The target, 6-carboxytetrahydropterin synthase (possibly one domain of it): MEIHINGGANNIRFSAAHFIPNIEKCSRLHGHDYSVDLTLNGEMVEGVLIDYGIIKKEIRDIIDPIDHKVIVPARDRYSVHKVENGVCTVNFRQKEYQFPERDVFFLDSDMSSSENLSQYFFTMLSERIRKHRNIKFLTVVVYEGPGQGAKSEGGIDQ

The starting design, a 65-residue minibinder: GEEHLLVQTIWTKDKERAIRKAMYLHERRPNASVRLTREAEDEFVVRVVRADRKTLEIDPRVLEQ

Predicted starting complex, target first:
């Protein structure tokens, strides 16, 4: 049994700014309107795979902290960050950005590309829904615009 | 048991971006196999799978006009 949740149709969307240190034009600060699609596969329990409202709430709780933020990689591999006196400073490639700390989301990754976001959402959502033992497989699709995006998918073992 | 990320798929309309992404992911990820395909005139897809042997496969159609 499979359910699909269209992020655009269900307002599972967020806006964020980011930079990709190792890519020419994308190393400049820029933003996207993201949407997130979910597909869940599993076994029916009493005629239901999972309550639609439960899944929508779980994913919105994950994406809402990112909405209207600048995404900064928390792992200092391709960029280095420091927080002092409520200011986040980011350095790479002879650049320096400064943001109010409250305007930043620190992504647990070394980059903030769509594949890093989809992996983050896959991990976070899998942990939240693992208690629903009938759900066996999760697919997360992150769209960053027409013709660009990333999908992360895998099993949820109980 | 634990959940495991099994596959990533990245798509873009930009041929050069797709090639760079495929090469980067192949070089930087331990235990990853990467395949780059062209699904349509302006659709390039990088598929990444966890594997014991690292491979990089680029579909010849990626370089066509």

The site centered on a target strand running from Gly149 to Gly155, flanked by another strand carrying Val141 and Tyr143 and a helix carrying Glu115, Gln119 and Phe122. The binder's first strand paired with it through backbone hydrogen bonds, while its first helix reached toward the target's Glu115 and Tyr78. All structures and effects on binding here are a model's predictions, presumably reasonable, and none was measured.

The first design changed Gln8 to Asn, and the predicted effect was negative. Gln8, on the binder's first strand, had hydrogen-bonded to the target's Ser152 and the backbone of Glu115. The variant could not be placed reliably, perhaps because Asn is one methylene too short to reach those partners.

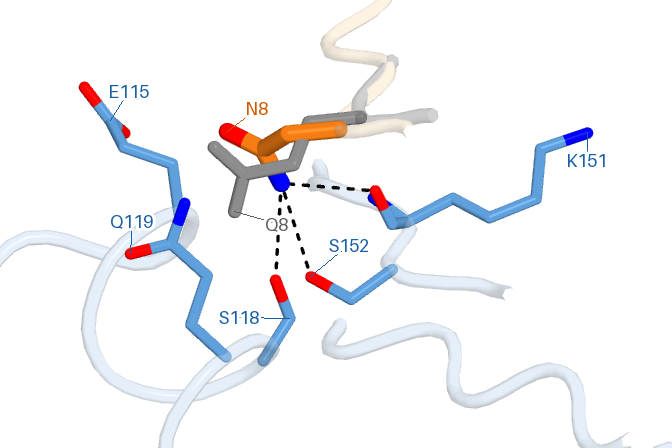
Gln8 to Asn near the target's Glu115 and Ser152, with the old side chain gray, the new one orange and target residues blue. Dashes in these pictures mark polar contacts in a single prediction; some don't hold up in repeat predictions, and the text doesn't count them.

Glu43 to Phe, on the binder's third strand, gave a far better predicted binder, which became the best design so far. Neither residue touched the target consistently, so the contacts leave the gain unexplained.

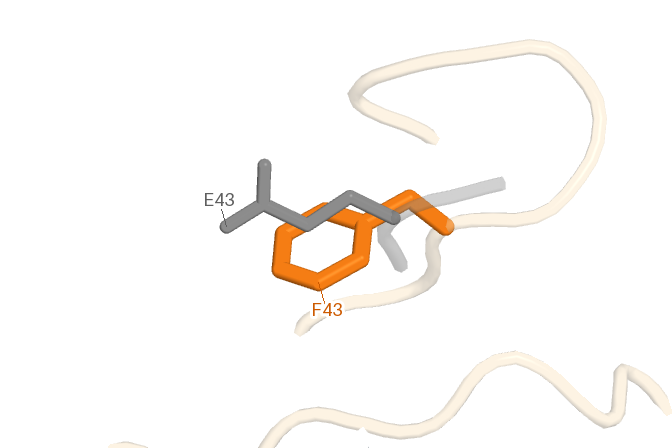
Glu43 to Phe, with no target residue close enough to draw.

With Phe43 carried forward, Trp11 to Phe left predicted affinity about the same and was not kept. Both rings lay against the target's Val141, Tyr143 and the stretch from Gly147 to Ala150, and the backbone bond to Gly149 persisted. Glycine and alanine leave a flat surface, which apparently suited either ring.

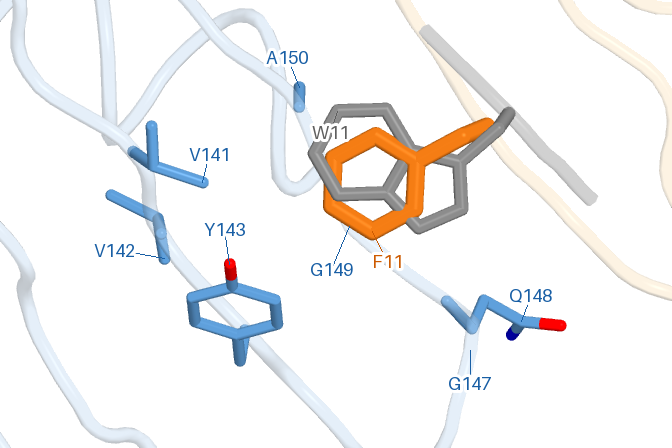
Trp11 to Phe beside the target's Val141, Tyr143 and Gly149.

The next design combined His4 to Tyr, Leu6 to Ile, Leu25 to Met and Arg28 to Gln, and was computed to be strongly unfavorable. In the binder's opening loop, Tyr4 found no lasting partner, and Ile6 kept the target's Phe122 but exchanged Gln119 for Ser152. On the helix, Met25 only grazed Glu115, as Leu had. Gln28 hydrogen-bonded to the target's Arg77 and Tyr78 but gave up a salt bridge to Asp110. No single mutation could be blamed.

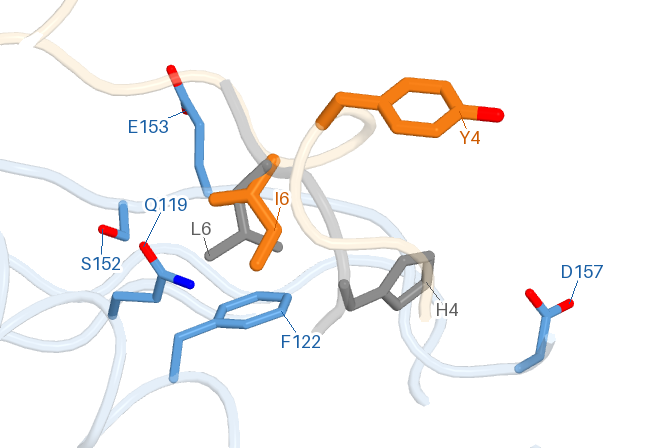
Leu6 to Ile and His4 to Tyr near the target's Gln119, Phe122 and Asp157.

Trp11 to His lowered predicted affinity sharply, and no dependable binding arrangement emerged. Histidine is aromatic but smaller and more polar than Trp or Phe, so it probably covered the target's Val141 and Tyr143 poorly.

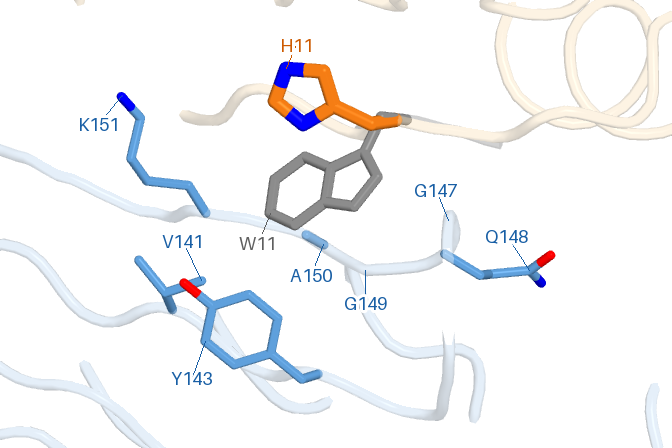
Trp11 to His, laid onto the earlier pose, by the target's Val141 and Tyr143.

Tyr24 to Phe, on the binder's first helix, made a poorer predicted binder. The ring still rested on the target's Tyr78 and Met111, but hydrogen bonds to Asp110 and Asn116 vanished, as did the binder's Glu27 contacts with Arg77 and Tyr78. The hydroxyl may have helped seat the helix in this particular arrangement.

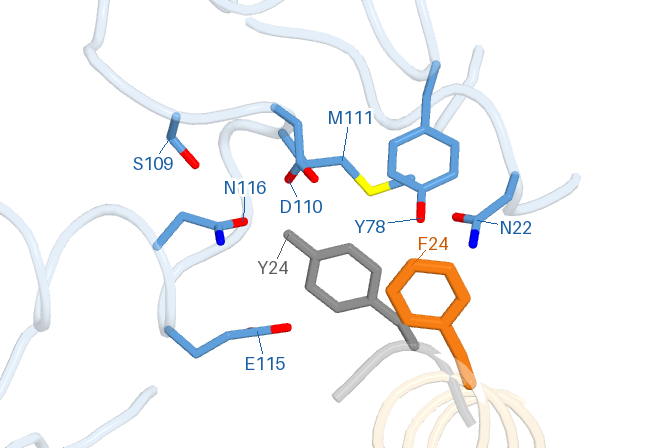
Tyr24 to Phe among the target's Tyr78, Asp110, Met111 and Asn116.

For Leu6 to Ala, the predicted effect was strongly negative. Leu6 had nestled against the target's Gln119 and Phe122, whereas Ala6 made only a backbone hydrogen bond to Glu153. A methyl group was presumably too small to cover this face of the target helix.

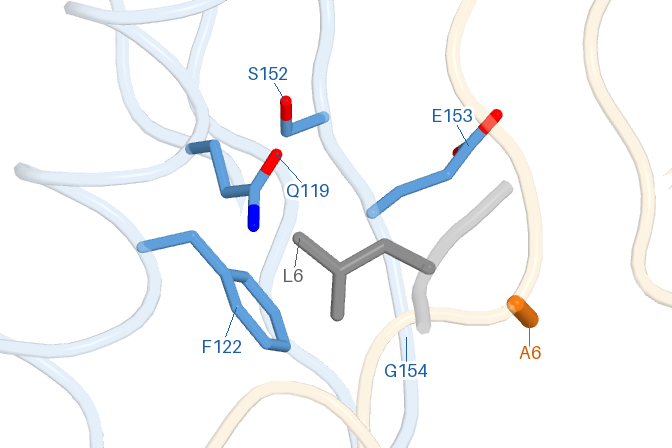
Leu6 to Ala near the target's Gln119, Phe122 and Glu153.

Arg17 to Trp was computed to be very unfavorable. From the binder's first helix, Arg17 had touched the target's Ile23 and Cys26 and hydrogen-bonded to Gln148. Trp retained only Ile23, and the binder's Tyr24 lost hold of Asp110. A rigid ring likely could not replace arginine's flexible, polar reach.

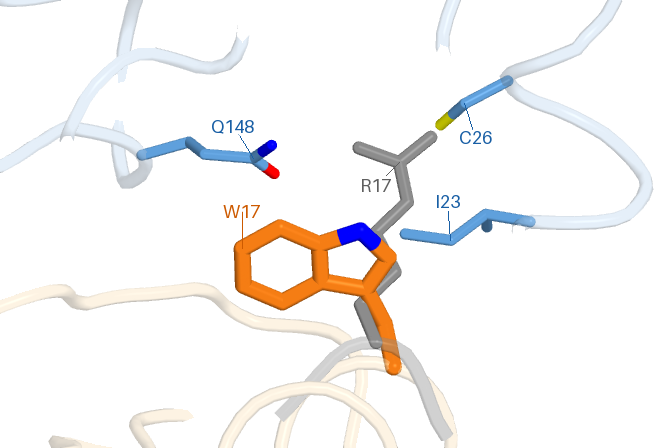
Arg17 to Trp beside the target's Ile23, Cys26 and Gln148.

Thr9 to Val produced a much poorer predicted binder, with no reliable placement on the target. Thr9 had lain against the target's Lys151 and paired with its backbone. Valine has nearly the same shape, which points to the missing hydroxyl, although the contacts showed no hydrogen bond from that group to the target.

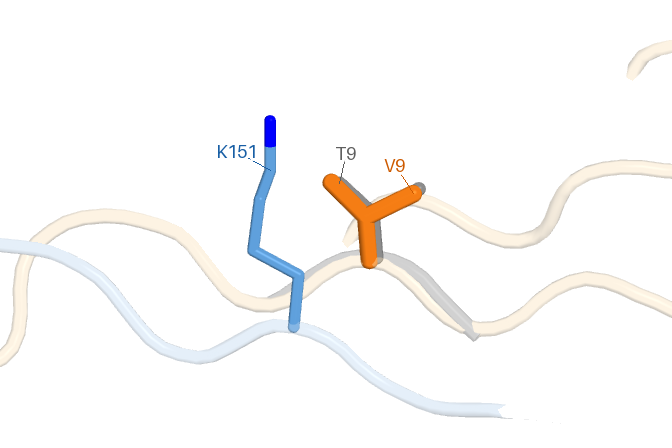
Thr9 to Val next to the target's Lys151.

Leu5 to Pro, Trp11 to Phe, Lys15 to Arg and Leu25 to His together raised predicted affinity, and all four entered the best design so far. Pro5 brushed the target's Glu153 and Gly154, Phe11 preserved the contacts of Trp, and Arg15 stayed clear of the target. His25 pressed against Glu115 and hydrogen-bonded to it, where Leu had hardly reached. The binder's Arg17 also traded its Gln148 hydrogen bond for a salt bridge to Glu144. A donor beside an acid is chemically sensible, but His25 was not tested alone, so the credit belonged to the group.

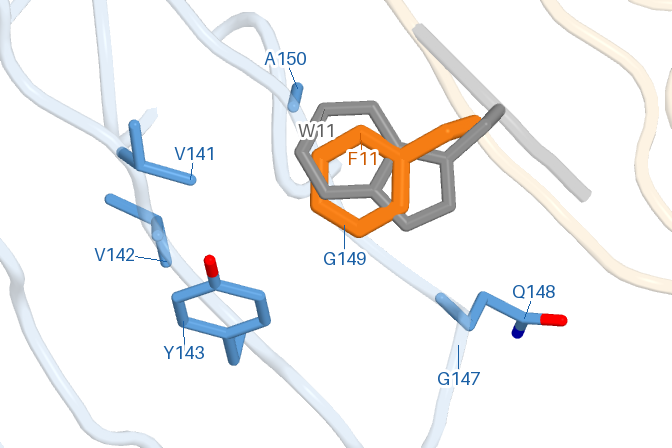
Trp11 to Phe against the target's Val141, Tyr143 and Ala150.

On this new background, Lys13 to Arg had a neutral predicted effect and was set aside. Both side chains, in the loop after the binder's first strand, leaned on the target's Gly147.

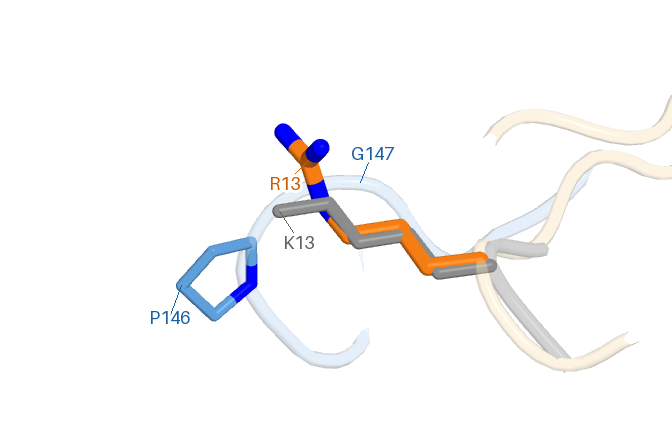
Lys13 to Arg by the target's Pro146 and Gly147.

Predicted affinity fell steeply with Phe11 to Ala, and the binder's position became uncertain. Removing the ring would uncover the target's Val141 and Tyr143, suggesting that backbone pairing needed this hydrophobic support.

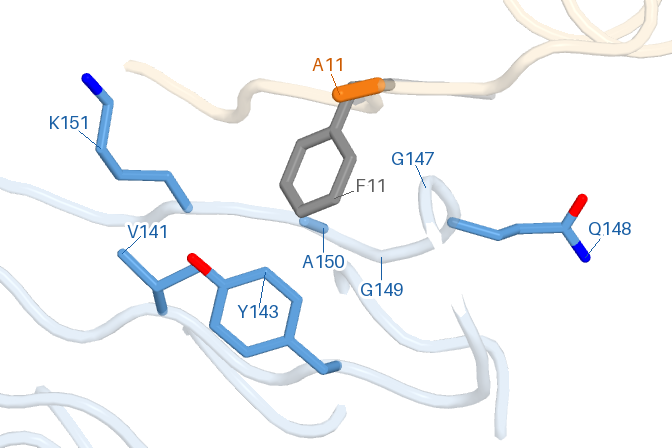
Phe11 to Ala, laid onto the earlier pose, near the target's Val141 and Tyr143.

Lys13 to Asn made little predicted difference and was not adopted. Asn also touched the target's Gly147, so neither length nor positive charge seemed necessary here.

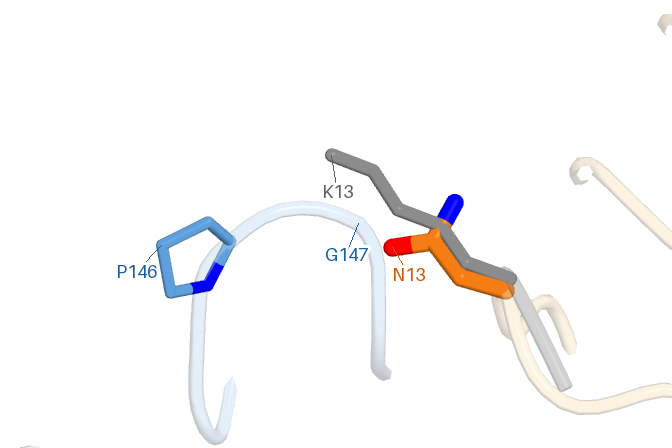
Lys13 to Asn by the target's Pro146 and Gly147.

Glu3 to Arg was computed to be neutral and was likewise left behind. Glu3 had no regular partner, while Arg3 made a backbone hydrogen bond with the target's Thr123 and touched Asp157. The binder's Pro5 took over Gln119 and Phe122 from Leu6, so the loop seemed to swap contacts without net benefit.

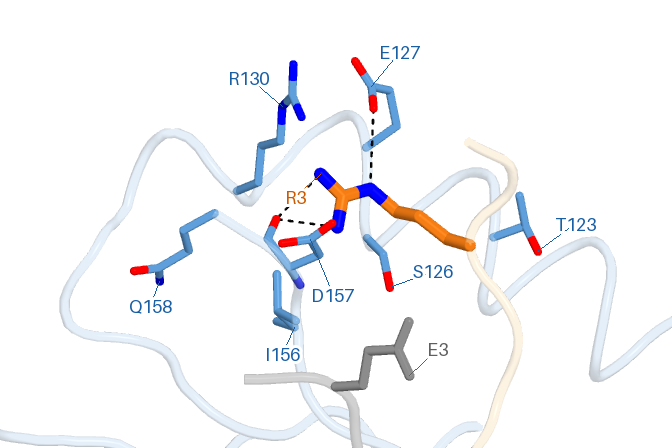
Glu3 to Arg near the target's Thr123 and Asp157, with the old binder laid onto the new pose.

With Phe11 to Gln, the predicted effect was severely negative, and the model could not settle on a complex. Gln is longer than Ala but offers a polar amide where the target's Val141 and Tyr143 apparently needed a broad, nonpolar face.

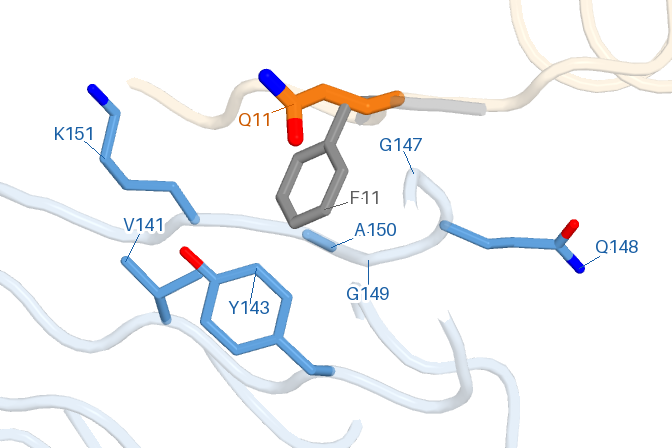
Phe11 to Gln beside the target's Val141, Tyr143 and Gly149.

His4 to Ile left predicted affinity essentially unchanged and was dropped. His4 had rested on the target's Gly155, which Ile only skimmed, so that contact probably contributed little.

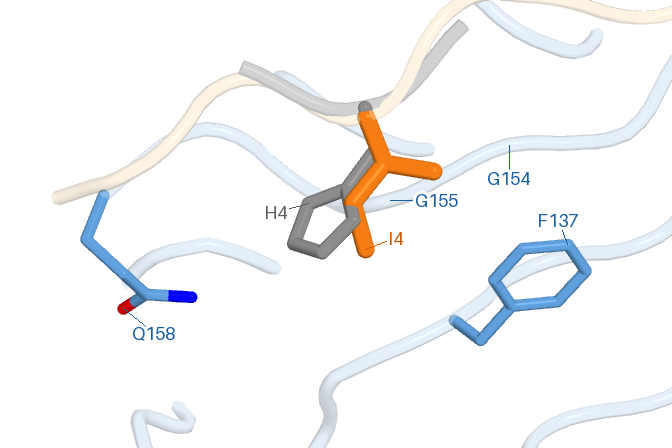
His4 to Ile near the target's Phe137 and Gly155.

Tyr24 to Glu gave a comparable predicted binder and was not retained. In this background, Tyr24 only brushed the target's Asn22, Tyr78, Asp110 and Met111, and Glu just reached Asn22 and Ile23. The hydrogen bonds that Phe had removed earlier were already absent, which may explain why replacing Tyr now cost so little.

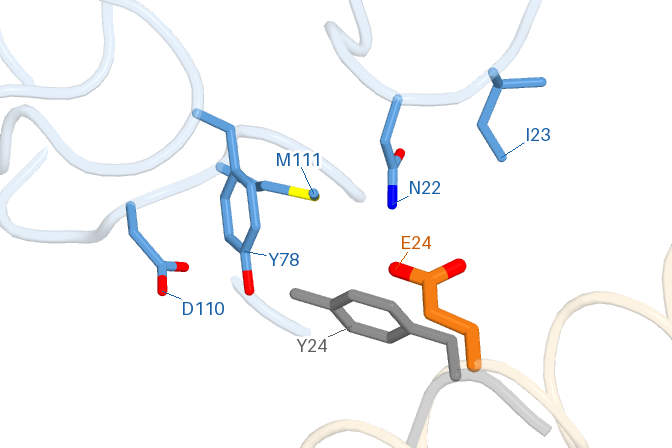
Tyr24 to Glu near the target's Asn22, Ile23 and Met111.

Arg50 to Pro had a positive predicted effect and joined the best design so far. Neither residue, on the binder's third strand, held a contact with the target, and the binder's Leu6 lost its packing with Ser152 and Glu153. Proline might have stiffened the binder, but the interface offered no explanation.

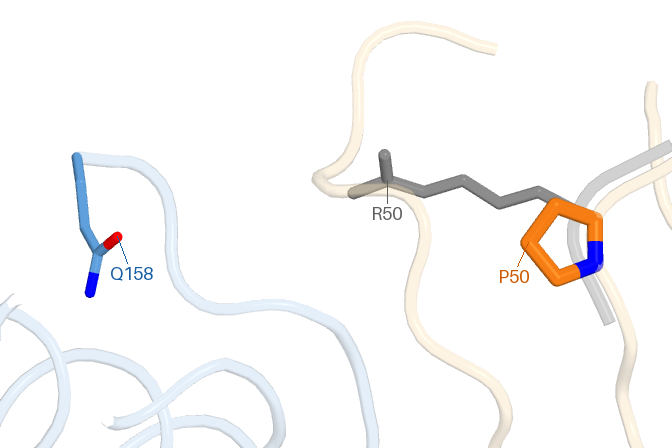
Arg50 to Pro near the target's Gln158.

Combining Ile10 to Glu, Phe11 to Gln, Arg17 to Lys and Arg20 to Gln was computed to be highly unfavorable, with no trustworthy placement. Ile10 had packed against the target's Glu115, where another acid could be repelled. Arg17 had bridged to Glu144, and Arg20 had scarcely met Ile23. Gln11 had already been very damaging alone, so the other mutations could not be judged.

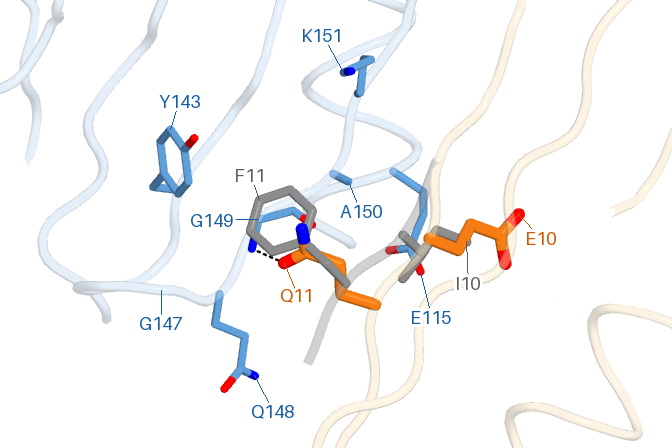
Phe11 to Gln and Ile10 to Glu near the target's Tyr143 and Glu115.

The best design overall carried Leu5 to Pro, Trp11 to Phe, Lys15 to Arg, Leu25 to His, Glu43 to Phe and Arg50 to Pro. It had a confidently modelled interface and far higher predicted affinity than the start.

Its sequence: GEEHPLVQTIFTKDRERAIRKAMYHHERRPNASVRLTREAEDFFVVRVVPADRKTLEIDPRVLEQ

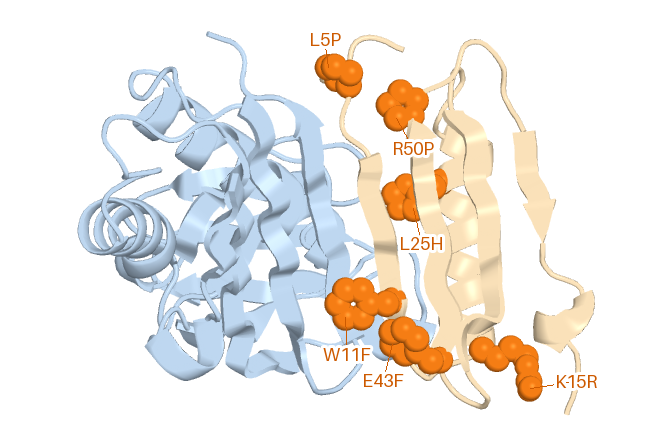
The final complex, with the target pale blue, the binder pale orange and the changed side chains as orange spheres.

For this target, the predictions favored a strand pairing through binder positions 7, 9 and 11 with the target's Glu153, Lys151 and Gly149. Along it, they favored Gln8 for its polar reach, Thr9 over Val, and Phe or Trp at 11, while Leu6 covered the target's Gln119 and Phe122. On the binder's helix, Arg17 suited the target's Glu144 and Gln148, and Lys21 and His25 complemented Glu115, though neither of those two was tested alone. Phe43, which ended up against the target's Gly147, and Pro50 were favored for unclear reasons. Positions 3, 4 and 13 tolerated the single changes tried, and tolerance at 24 may have depended on the background. The predictions argued against shortening the side chains at 6 or 8, placing Trp at 17 and, most consistently, putting a small or polar residue at 11.